# Fitting a nanobody to a YolD-like protein

How can a binder bury greasy side chains while satisfying the polar groups around them? This site, on a YolD-like family protein from Virgibacillus, poses that problem: hydrophobic residues lie among charged side chains and loop backbone that needs hydrogen-bond partners. Nothing here was measured; every structure and outcome is a computer prediction.

Target sequence: MQDRGTIKWTASTMMMPEQTAMLKKYFAETEHKEKPILDEQQLADINMKLQCALHNDLTVKVKHFKNHDYYHVKGKLKMINSKRCTLQLNDADHTEIAFENLLDVTVL

Starting nanobody: QVQLVESGGGLVQAGGSLRLSCAASGFTGFIITMRWYRQAPGKEREWVAAIESFDGNTYYADSVKGRFTISRDNAKNTVYLQMNSLKPEDTAVYYCNVEDLIPGAGRGDYWGQGTQVTVSA

Backbone model:
Amino acid sequence: MQDRGTIKWTASTMMMPEQTAMLKKYFAETEHKEKPILDEQQLADINMKLQCALHNDLTVKVKHFKNHDYYHVKGKLKMINSKRCTLQLNDADHTEIAFENLLDVTVL
Amino acid sequence: QVQLVESGGGLVQAGGSLRLSCAASGFTGFIITMRWYRQAPGKEREWVAAIESFDGNTYYADSVKGRFTISRDNAKNTVYLQMNSLKPEDTAVYYCNVEDLIPGAGRGDYWGQGTQVTVSA
């Protein structure tokens, strides 16, 4: 459990139901992750791994951004859809990932 | 920095052949499509040929089908246009176009500066 530090309370402050809701929203927003900006080395690495995995029919683990969080999916690459700008995998759910949300590729 | 450099243009007699090259460098995205366009004096730029990176499929405008062949060197990020049975109507500046998909950012679209092809009667 991450200790986010102590929220400073004054001795005279009472927690009202509205204040409790505000604190819950604050903590939910602090758990939101931001979409990172990938540098040129990261982009080149992802490009190389995608080409390698497509050419050699390799299984990959793909990291992608969704709903303020990071997710991973494993599978072989099915195709790159140029019109939709997406990466499609041959996993159980037939996952389709927009390139704008593609963050990393690892060859397994 | 992305660069596209066309070469191989020149003057040729009708019925002759030329091979254009487009060298792509500085791409950090996944190249999905490489194309050739051309523009004759006083006319709008028109599409000529395309090659898709994923499946290698090629496509041609009706005006060049059977005479022109687009191809790609996988190792060099270079696209070629072999132009056979050239006609005076093929006289134009030929432009290379590349699309890529950039992880985290989306689609990129890039153009070269062009190479002149002149076909004399």
């Amino acid at each position: 459990m991450q200790d986010r530090g102590t929220i400073k309370w004054t001795a005279s402050t009472m927690m009202m139901p509205e204040q409790t809701a505000m604190l819950k929203k604050y903590f939910a927003e602090t758990e939101h992750k931001e979409k990172p900006i990938l540098d040129e080395q990261q982009l080149a690495d992802i490009n190389m791994k995608l080409q390698c995995a497509l050419h050699n029919d390799l299984t990959v683990k793909v990291k992608h951004f969704k709903n303020h969080d990071y997710y991973h999916v494993k599978g072989k690459l099915k195709m790159i859809n140029s019109k939709r700008c997406t990466l499609q995998l041959n996993d159980a759910d037939h996952t389709e990932i927009a390139f704008e949300n593609l963050l990393d590729v690892t060859v397994l | 920095q992305v660069q596209l450099v066309e070469s191989g243009g020149g003057l040729v007699q009708a019925g002759g052949s030329l091979r254009l090259s487009c060298a792509a460098s500085g791409f950090t995205g996944f190249i999905i499509t490489m194309r050739w366009y051309r523009q004759a004096p006083g006319k709008e730029r028109e599409w000529v040929a395309a090659i898709e990176s994923f499946d290698g499929n090629t496509y041609y405008a009706d005006s060049v089908k059977g005479r022109f062949t687009i191809s790609r060197d996988n190792a060099k990020n270079t696209v070629y246009l072999q132009m056979n049975s050239l006609k005076p109507e093929d006289t134009a500046v030929y432009y290379c176009n590349v699309e890529d998909l950039i992880p985290g950012a989306g689609r990129g679209d890039y153009w070269g500066q062009g190479t002149q092809v002149t076909v004399s009667a």

Residues are numbered sequentially along each chain, not by an antibody scheme. Each round mutates the reference, the best design so far, and is compared with it.

## Round 1

In the binder's CDR1, serine goes in place of Gly29 and lysine in place of Phe30. The glycine backbone hydrogen-bonds to target Asn47, while the phenylalanine rests against Leu50, Gln51, Leu54 and Ile80.

The variant underperforms badly in silico, with no reliable placement on the target. A charged lysine probably suits this largely hydrophobic patch poorly, though serine may share the blame.

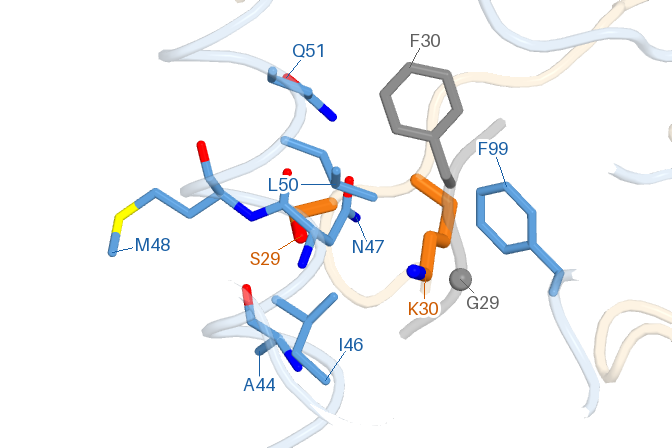
Lys30 and Ser29 overlaid on the reference pose near target Asn47, Leu50 and Gln51, with old side chains gray, new ones orange and target residues blue. The close-ups each come from a single predicted structure, whose polar contacts are dashed; only those that persist from model to model count as bonds in the text.

## Round 2

CDR3 receives arginine in place of Ala105, which only grazes target Phe99 and Glu100.

This design outperforms the start in silico and becomes the reference. Arg105 forms a salt bridge with target Glu40 and lies against Leu43, so its charged tip and long stem both plausibly help. Binder Pro103 shifts from target Leu43 and Leu102 to Asn47 and Leu50, and Gly29 loses its hydrogen bond.

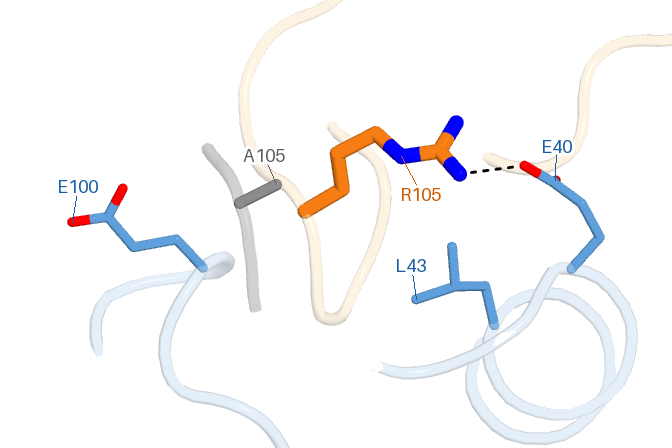
Arginine in place of Ala105, with target Glu40, Leu43 and Glu100.

## Round 3

Next come glutamine in place of Gly29, now just brushing target Asn47 and Gln51, and phenylalanine in place of CDR3's Gly104, which hydrogen-bonds backbone to backbone with target Phe99.

In silico the pair underperforms by a wide margin, yielding no trustworthy complex. Either larger side chain could crowd the interface or bend its loop.

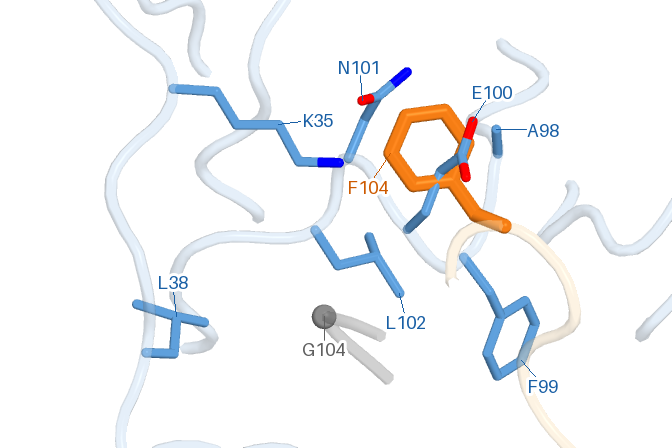
Phenylalanine in place of Gly104, overlaid on the reference pose near target Lys35, Leu38 and Phe99.

## Round 4

The sole mutation is valine in place of Gly104, the backbone partner of target Phe99.

It underperforms severely in silico, and the binder finds no dependable position. Valine branches right beside the backbone, which may interfere with the close approach that this pairing needs.

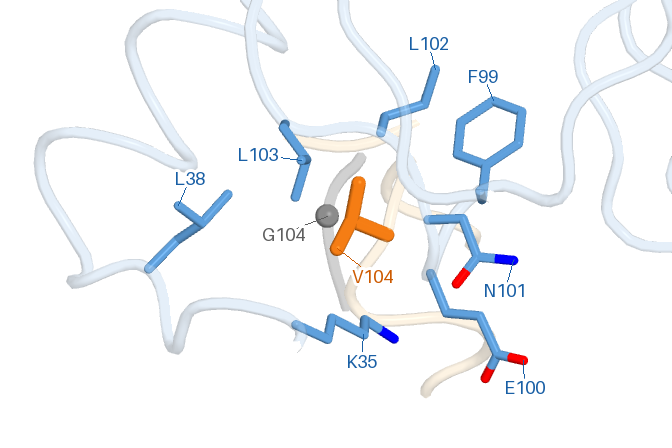
Valine in place of Gly104, overlaid on the reference pose near target Leu38, Phe99 and Leu102.

## Round 5

CDR3 takes leucine in place of Ile102, a residue in only faint contact with target Phe99.

Small as the change is, the variant greatly underperforms in silico. The leucine reaches target Leu43, and binder Pro103 and Gly104 engage target Leu102, but Pro103 leaves Leu50 and Arg105 loses its salt bridge. The altered branching may reposition the loop at a net cost.

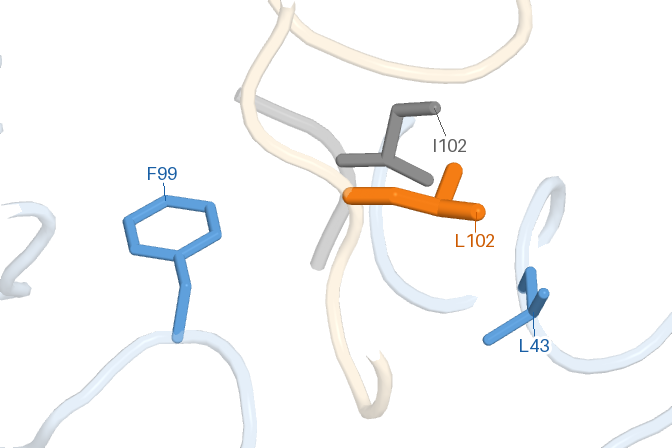
Leucine in place of Ile102, with target Leu43 and Phe99.

## Round 6

This round pairs serine in place of Gly29, lightly touching target Asn47 and Gln51, with leucine in place of Arg107. That CDR3 arginine hydrogen-bonds to the backbone of target Ser82 and leans on Cys85.

The result underperforms heavily in silico, with no credible docked arrangement. Leucine cannot supply arginine's hydrogen bond, but the serine could also be responsible.

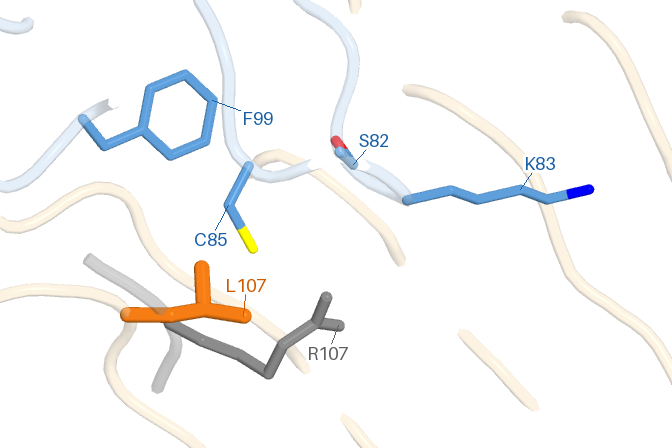
Leucine in place of Arg107, with target Ser82, Lys83 and Cys85.

## Round 7

The binder gets valine in place of Thr28, whose backbone hydrogen-bonds to target Asn47, and asparagine in place of Gly104, paired with target Phe99.

Together they outperform the reference in silico, and both are kept. Asn104 retains the Phe99 pairing, hydrogen-bonds through its backbone to target Lys35, bonds to the backbone of Pro36, Leu38 and Leu102, and nestles against Leu38 and Leu43. Val28 has no lasting contact. Binder Phe27 reaches target Ala44 and Phe30 reaches Asn47, while the Arg105 salt bridge and the Pro103 contact with Leu50 disappear. An amide satisfying exposed backbone is an attractive explanation, although neither mutation is tested alone.

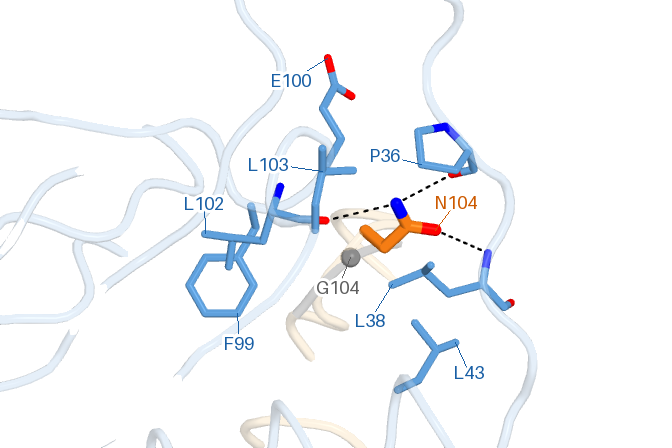
Asparagine in place of Gly104, with target Pro36, Leu38, Phe99 and Leu102.

## Round 8

CDR3 now carries arginine in place of Ile102, which skims target Leu43 and Phe99, and isoleucine in place of Asn104, with its network of backbone bonds.

This combination falls far short, underperforming in silico without a convincing binding position. Isoleucine removes the amide and branches like valine, while arginine brings charge near hydrophobic residues; either could hurt.

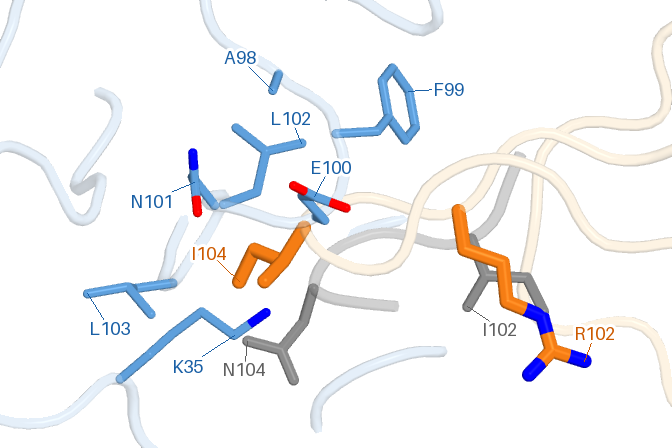
Ile104 and Arg102 overlaid on the reference pose near target Lys35, Phe99 and Leu102.

## Round 9

Aspartate goes in place of Asn104, bonded to the backbone of target Pro36, Leu38 and Leu102, and tyrosine in place of Arg107, which contacts Ser82 and Cys85.

The variant sharply underperforms in silico, and its placement is uncertain. Aspartate resembles asparagine in shape but cannot donate side-chain hydrogen bonds to backbone carbonyls. That may matter, though the tyrosine clouds the comparison.

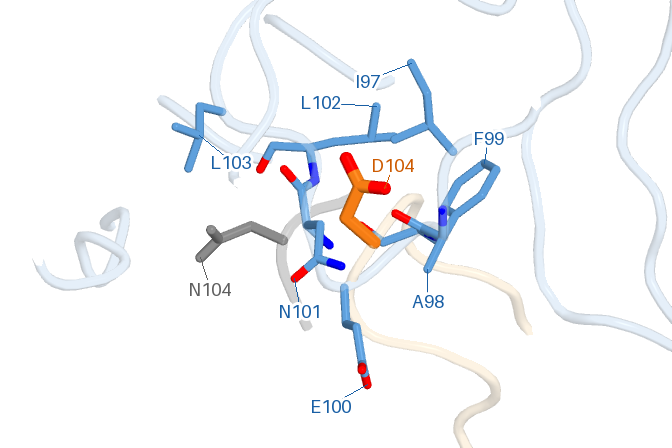
Aspartate in place of Asn104, overlaid on the reference pose near target Phe99, Glu100 and Leu102.

## Round 10

The mutations are aspartate in place of CDR2's Phe54, which rests on target Ile80, and glutamine in place of CDR3's Gly108, which has no regular target partner.

The pair outperforms the reference in silico and is carried forward. Neither new residue holds a stable contact, although the Val28 backbone now hydrogen-bonds to target Asn47. The contacts do not really explain the gain.

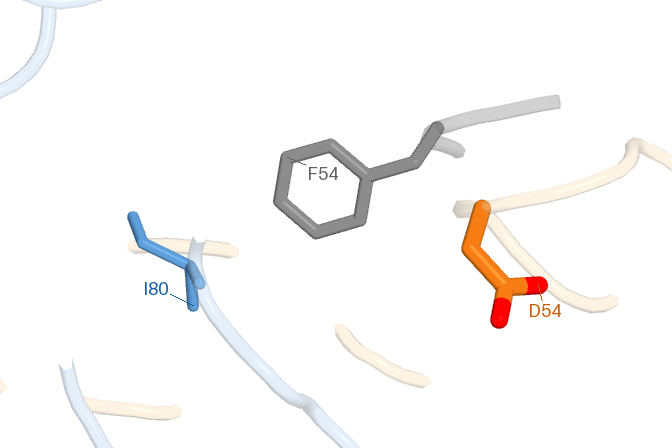
Aspartate in place of Phe54, with target Ile80.

## Round 11

Here the binder has phenylalanine in place of CDR1's Ile32, which sits against target Ser82, and isoleucine in place of Pro103, which meets Ile46, Asn47 and Phe99.

In silico, the design underperforms by a long way. Phe32 still meets Ser82, and Ile103 extends to target Leu43, Leu50 and Leu102. However, Asn104 loses its Leu43 contact and its bonds to Lys35 and Leu102. Proline's rigidity may help position its neighbor, so more packing need not mean a better design.

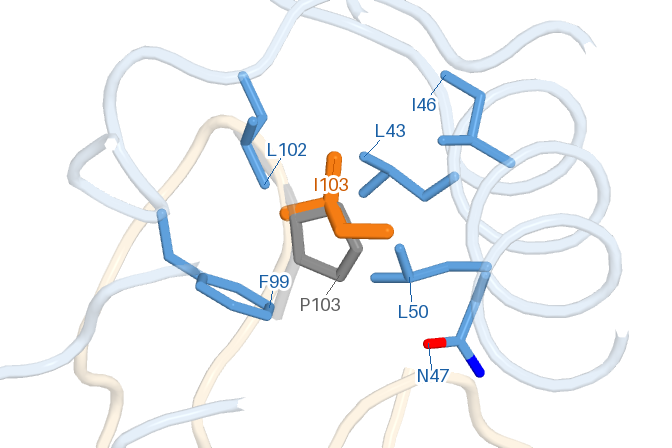
Isoleucine in place of Pro103, with target Leu43, Ile46, Leu50 and Phe99.

## Round 12

Phenylalanine in place of Ile32, beside target Ser82, is combined with arginine in place of Asn104, which bonds to the target's backbone around Leu38 and Leu102.

This variant underperforms drastically in silico and settles into no reliable complex. Both replacements add bulk, and their effects cannot be separated.

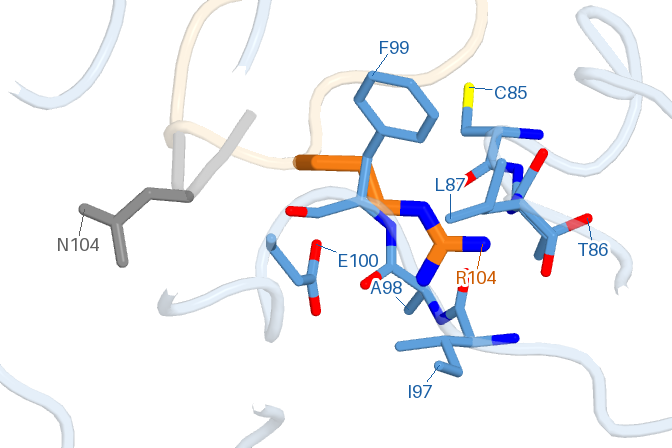
Arginine in place of Asn104, overlaid on the reference pose near target Ile97, Phe99 and Glu100.

## Round 13

The binder takes valine in place of Ile102, which grazes target Leu43 and Phe99.

The variant roughly matches the reference in silico and is not adopted. Valine keeps the same light contacts, though Val28 loses its bond to target Asn47. Unlike leucine, valine shares isoleucine's branching next to the backbone, which may preserve the loop's shape.

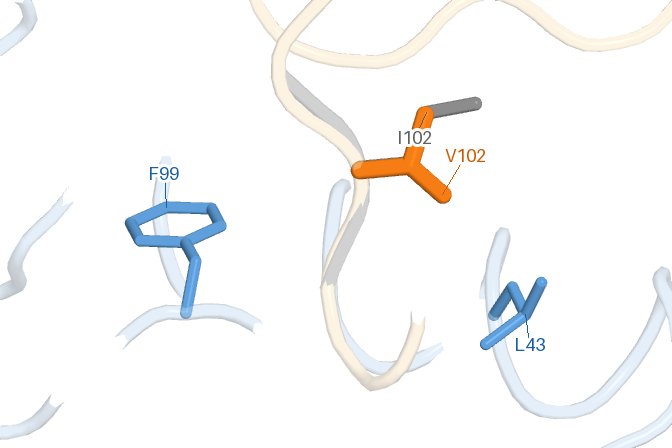
Valine in place of Ile102, with target Leu43 and Phe99.

## Round 14

Valine in place of the lightly engaged Ile102 returns, alongside phenylalanine in place of CDR3's Leu101, which lies against target Cys85 and Phe99.

These mutations strongly underperform in silico. Phe101 keeps the same partners and Val102 brushes only Leu43, while binder Arg105 loses a hydrogen bond to the target's Leu38 backbone. Since valine alone is about neutral, the ring is the likelier cause, perhaps fitting poorly where leucine sits.

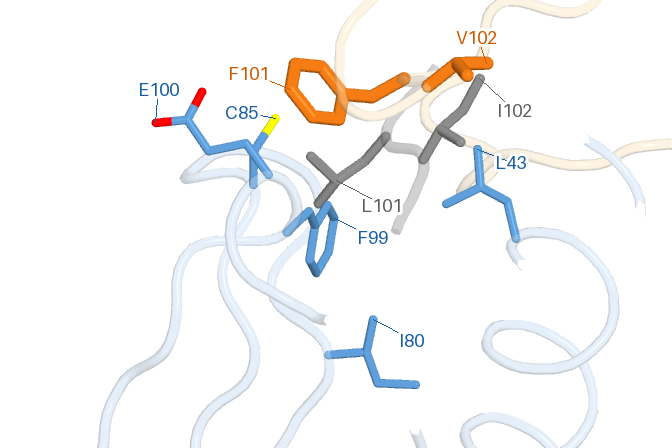
Phe101 and Val102, with target Leu43, Cys85 and Phe99.

## Round 15

This round uses valine in place of Ile32, against target Ser82, and serine in place of CDR3's Gly106, which skims Phe99 and Glu100.

The design underperforms substantially in silico. Val32 stays on Ser82, and Ser106 grazes only Glu100. Binder Arg107 trades its Cys85 contact for a bond to the Ser82 backbone, and Asn104 releases Lys35. Losing glycine's flexibility may distort CDR3, but the shorter Val32 could contribute.

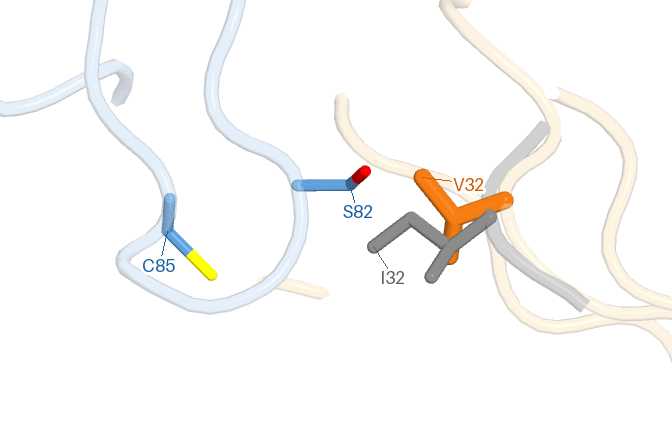
Valine in place of Ile32, with target Ser82 and Cys85.

## Round 16

Arginine goes in place of Asn104, the hub of the backbone bonds, and alanine in place of Arg105, which bonds to the target's Leu38 backbone and leans on Leu43.

A large setback follows: the variant underperforms in silico. Arg104 keeps the Phe99 pairing and bonds to the backbone of target Pro36 and Glu100, but only packs against Lys35, Leu38, Leu43 and Leu102. Ala105 has no lasting partner, and binder Gln1 loses a bond to target Glu40. New bonds from Gly29 to target Gln51 and Arg107 to Ser82 apparently cannot compensate.

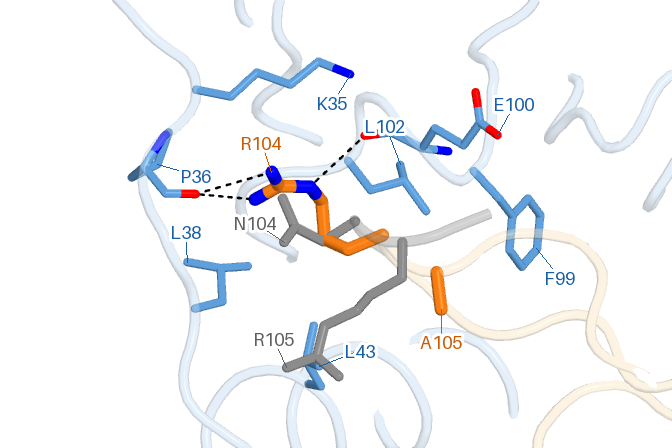
Arg104 and Ala105, with target Pro36, Leu38, Leu43 and Glu100.

## Round 17

The binder receives tyrosine in place of Ile32, on target Ser82, and asparagine in place of Leu101, on Cys85 and Phe99.

Relative to the reference, it underperforms greatly in silico. Tyr32 makes no consistent contact, while Asn101 keeps leucine's partners, plausibly burying a polar amide at a cost. Binder Ile31 reaches target Ile80 and Arg107 bonds to the Ser82 and Lys83 backbone, but Val28 releases Asn47 and Phe30 leaves Phe99.

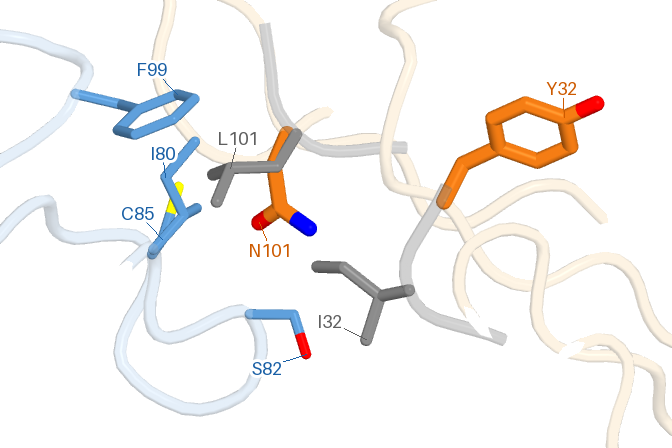
Asn101 and Tyr32, with target Ser82, Cys85 and Phe99.

## Round 18

Glutamine goes in place of both CDR1's Phe27, which covers target Leu43, Ala44 and Asn47, and Pro103, which meets Ile46, Asn47 and Phe99.

The double mutant underperforms by a large margin in silico. Gln27 merely brushes Ala44. Gln103 keeps proline's partners and adds target Leu102, but Asn104 slips off Leu43. Lost aromatic packing and a looser CDR3 are both plausible causes.

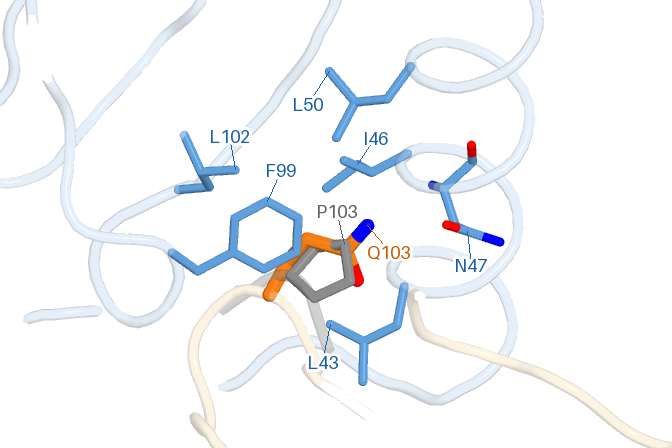
Glutamine in place of Pro103, with target Ile46, Asn47, Phe99 and Leu102.

## The final design

The best design is that of round 10, carrying Val28, Asp54, Asn104, Arg105 and Gln108. It far outperforms the start in silico, and its interface is predicted with confidence.

Final nanobody: QVQLVESGGGLVQAGGSLRLSCAASGFVGFIITMRWYRQAPGKEREWVAAIESDDGNTYYADSVKGRFTISRDNAKNTVYLQMNSLKPEDTAVYYCNVEDLIPNRGRQDYWGQGTQVTVSA

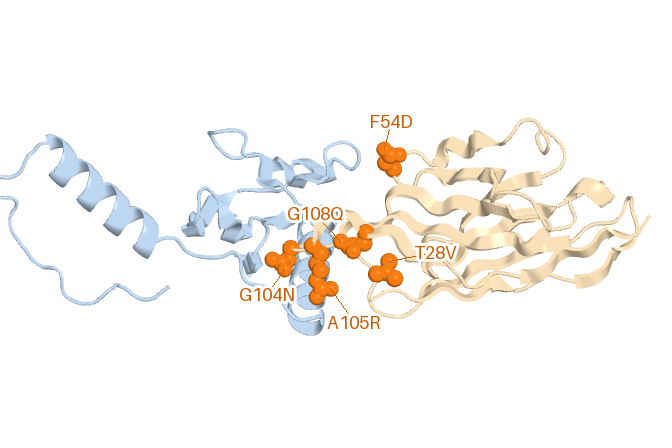
The whole final complex, with the target pale blue, the binder pale orange and side chains that differ from the start as orange spheres.

## What this target wants

The predictions favor hydrophobic cover for the target's helical face and neighboring strands. Binder Phe27 lies on target Leu43 and Ala44, Phe30 on Leu50, Ile80 and Phe99, Leu101 on Cys85 and Phe99, and Pro103 on Ile46 and Phe99. Ile32 sits at Ser82, and Arg107 at Cys85.

For the target's exposed backbone, they favor a compact, neutral hydrogen-bond donor at binder position 104, with asparagine the best option seen. Beside it, arginine at 105 offers a long stem for target Leu43 and a bond to the Leu38 backbone. Position 102 accepts isoleucine or valine.

Avoid leucine at 102 and valine at 104, each costly alone. Evidence from paired mutations also argues against bulky or charged residues at 104, polar residues at 27, 30 and 101, aromatic rings at 32 and 101, and replacing Gly29, Pro103, Gly106 or Arg107. Throughout, preserving the shape of CDR3 appears to matter more to predicted binding than simply adding contacts.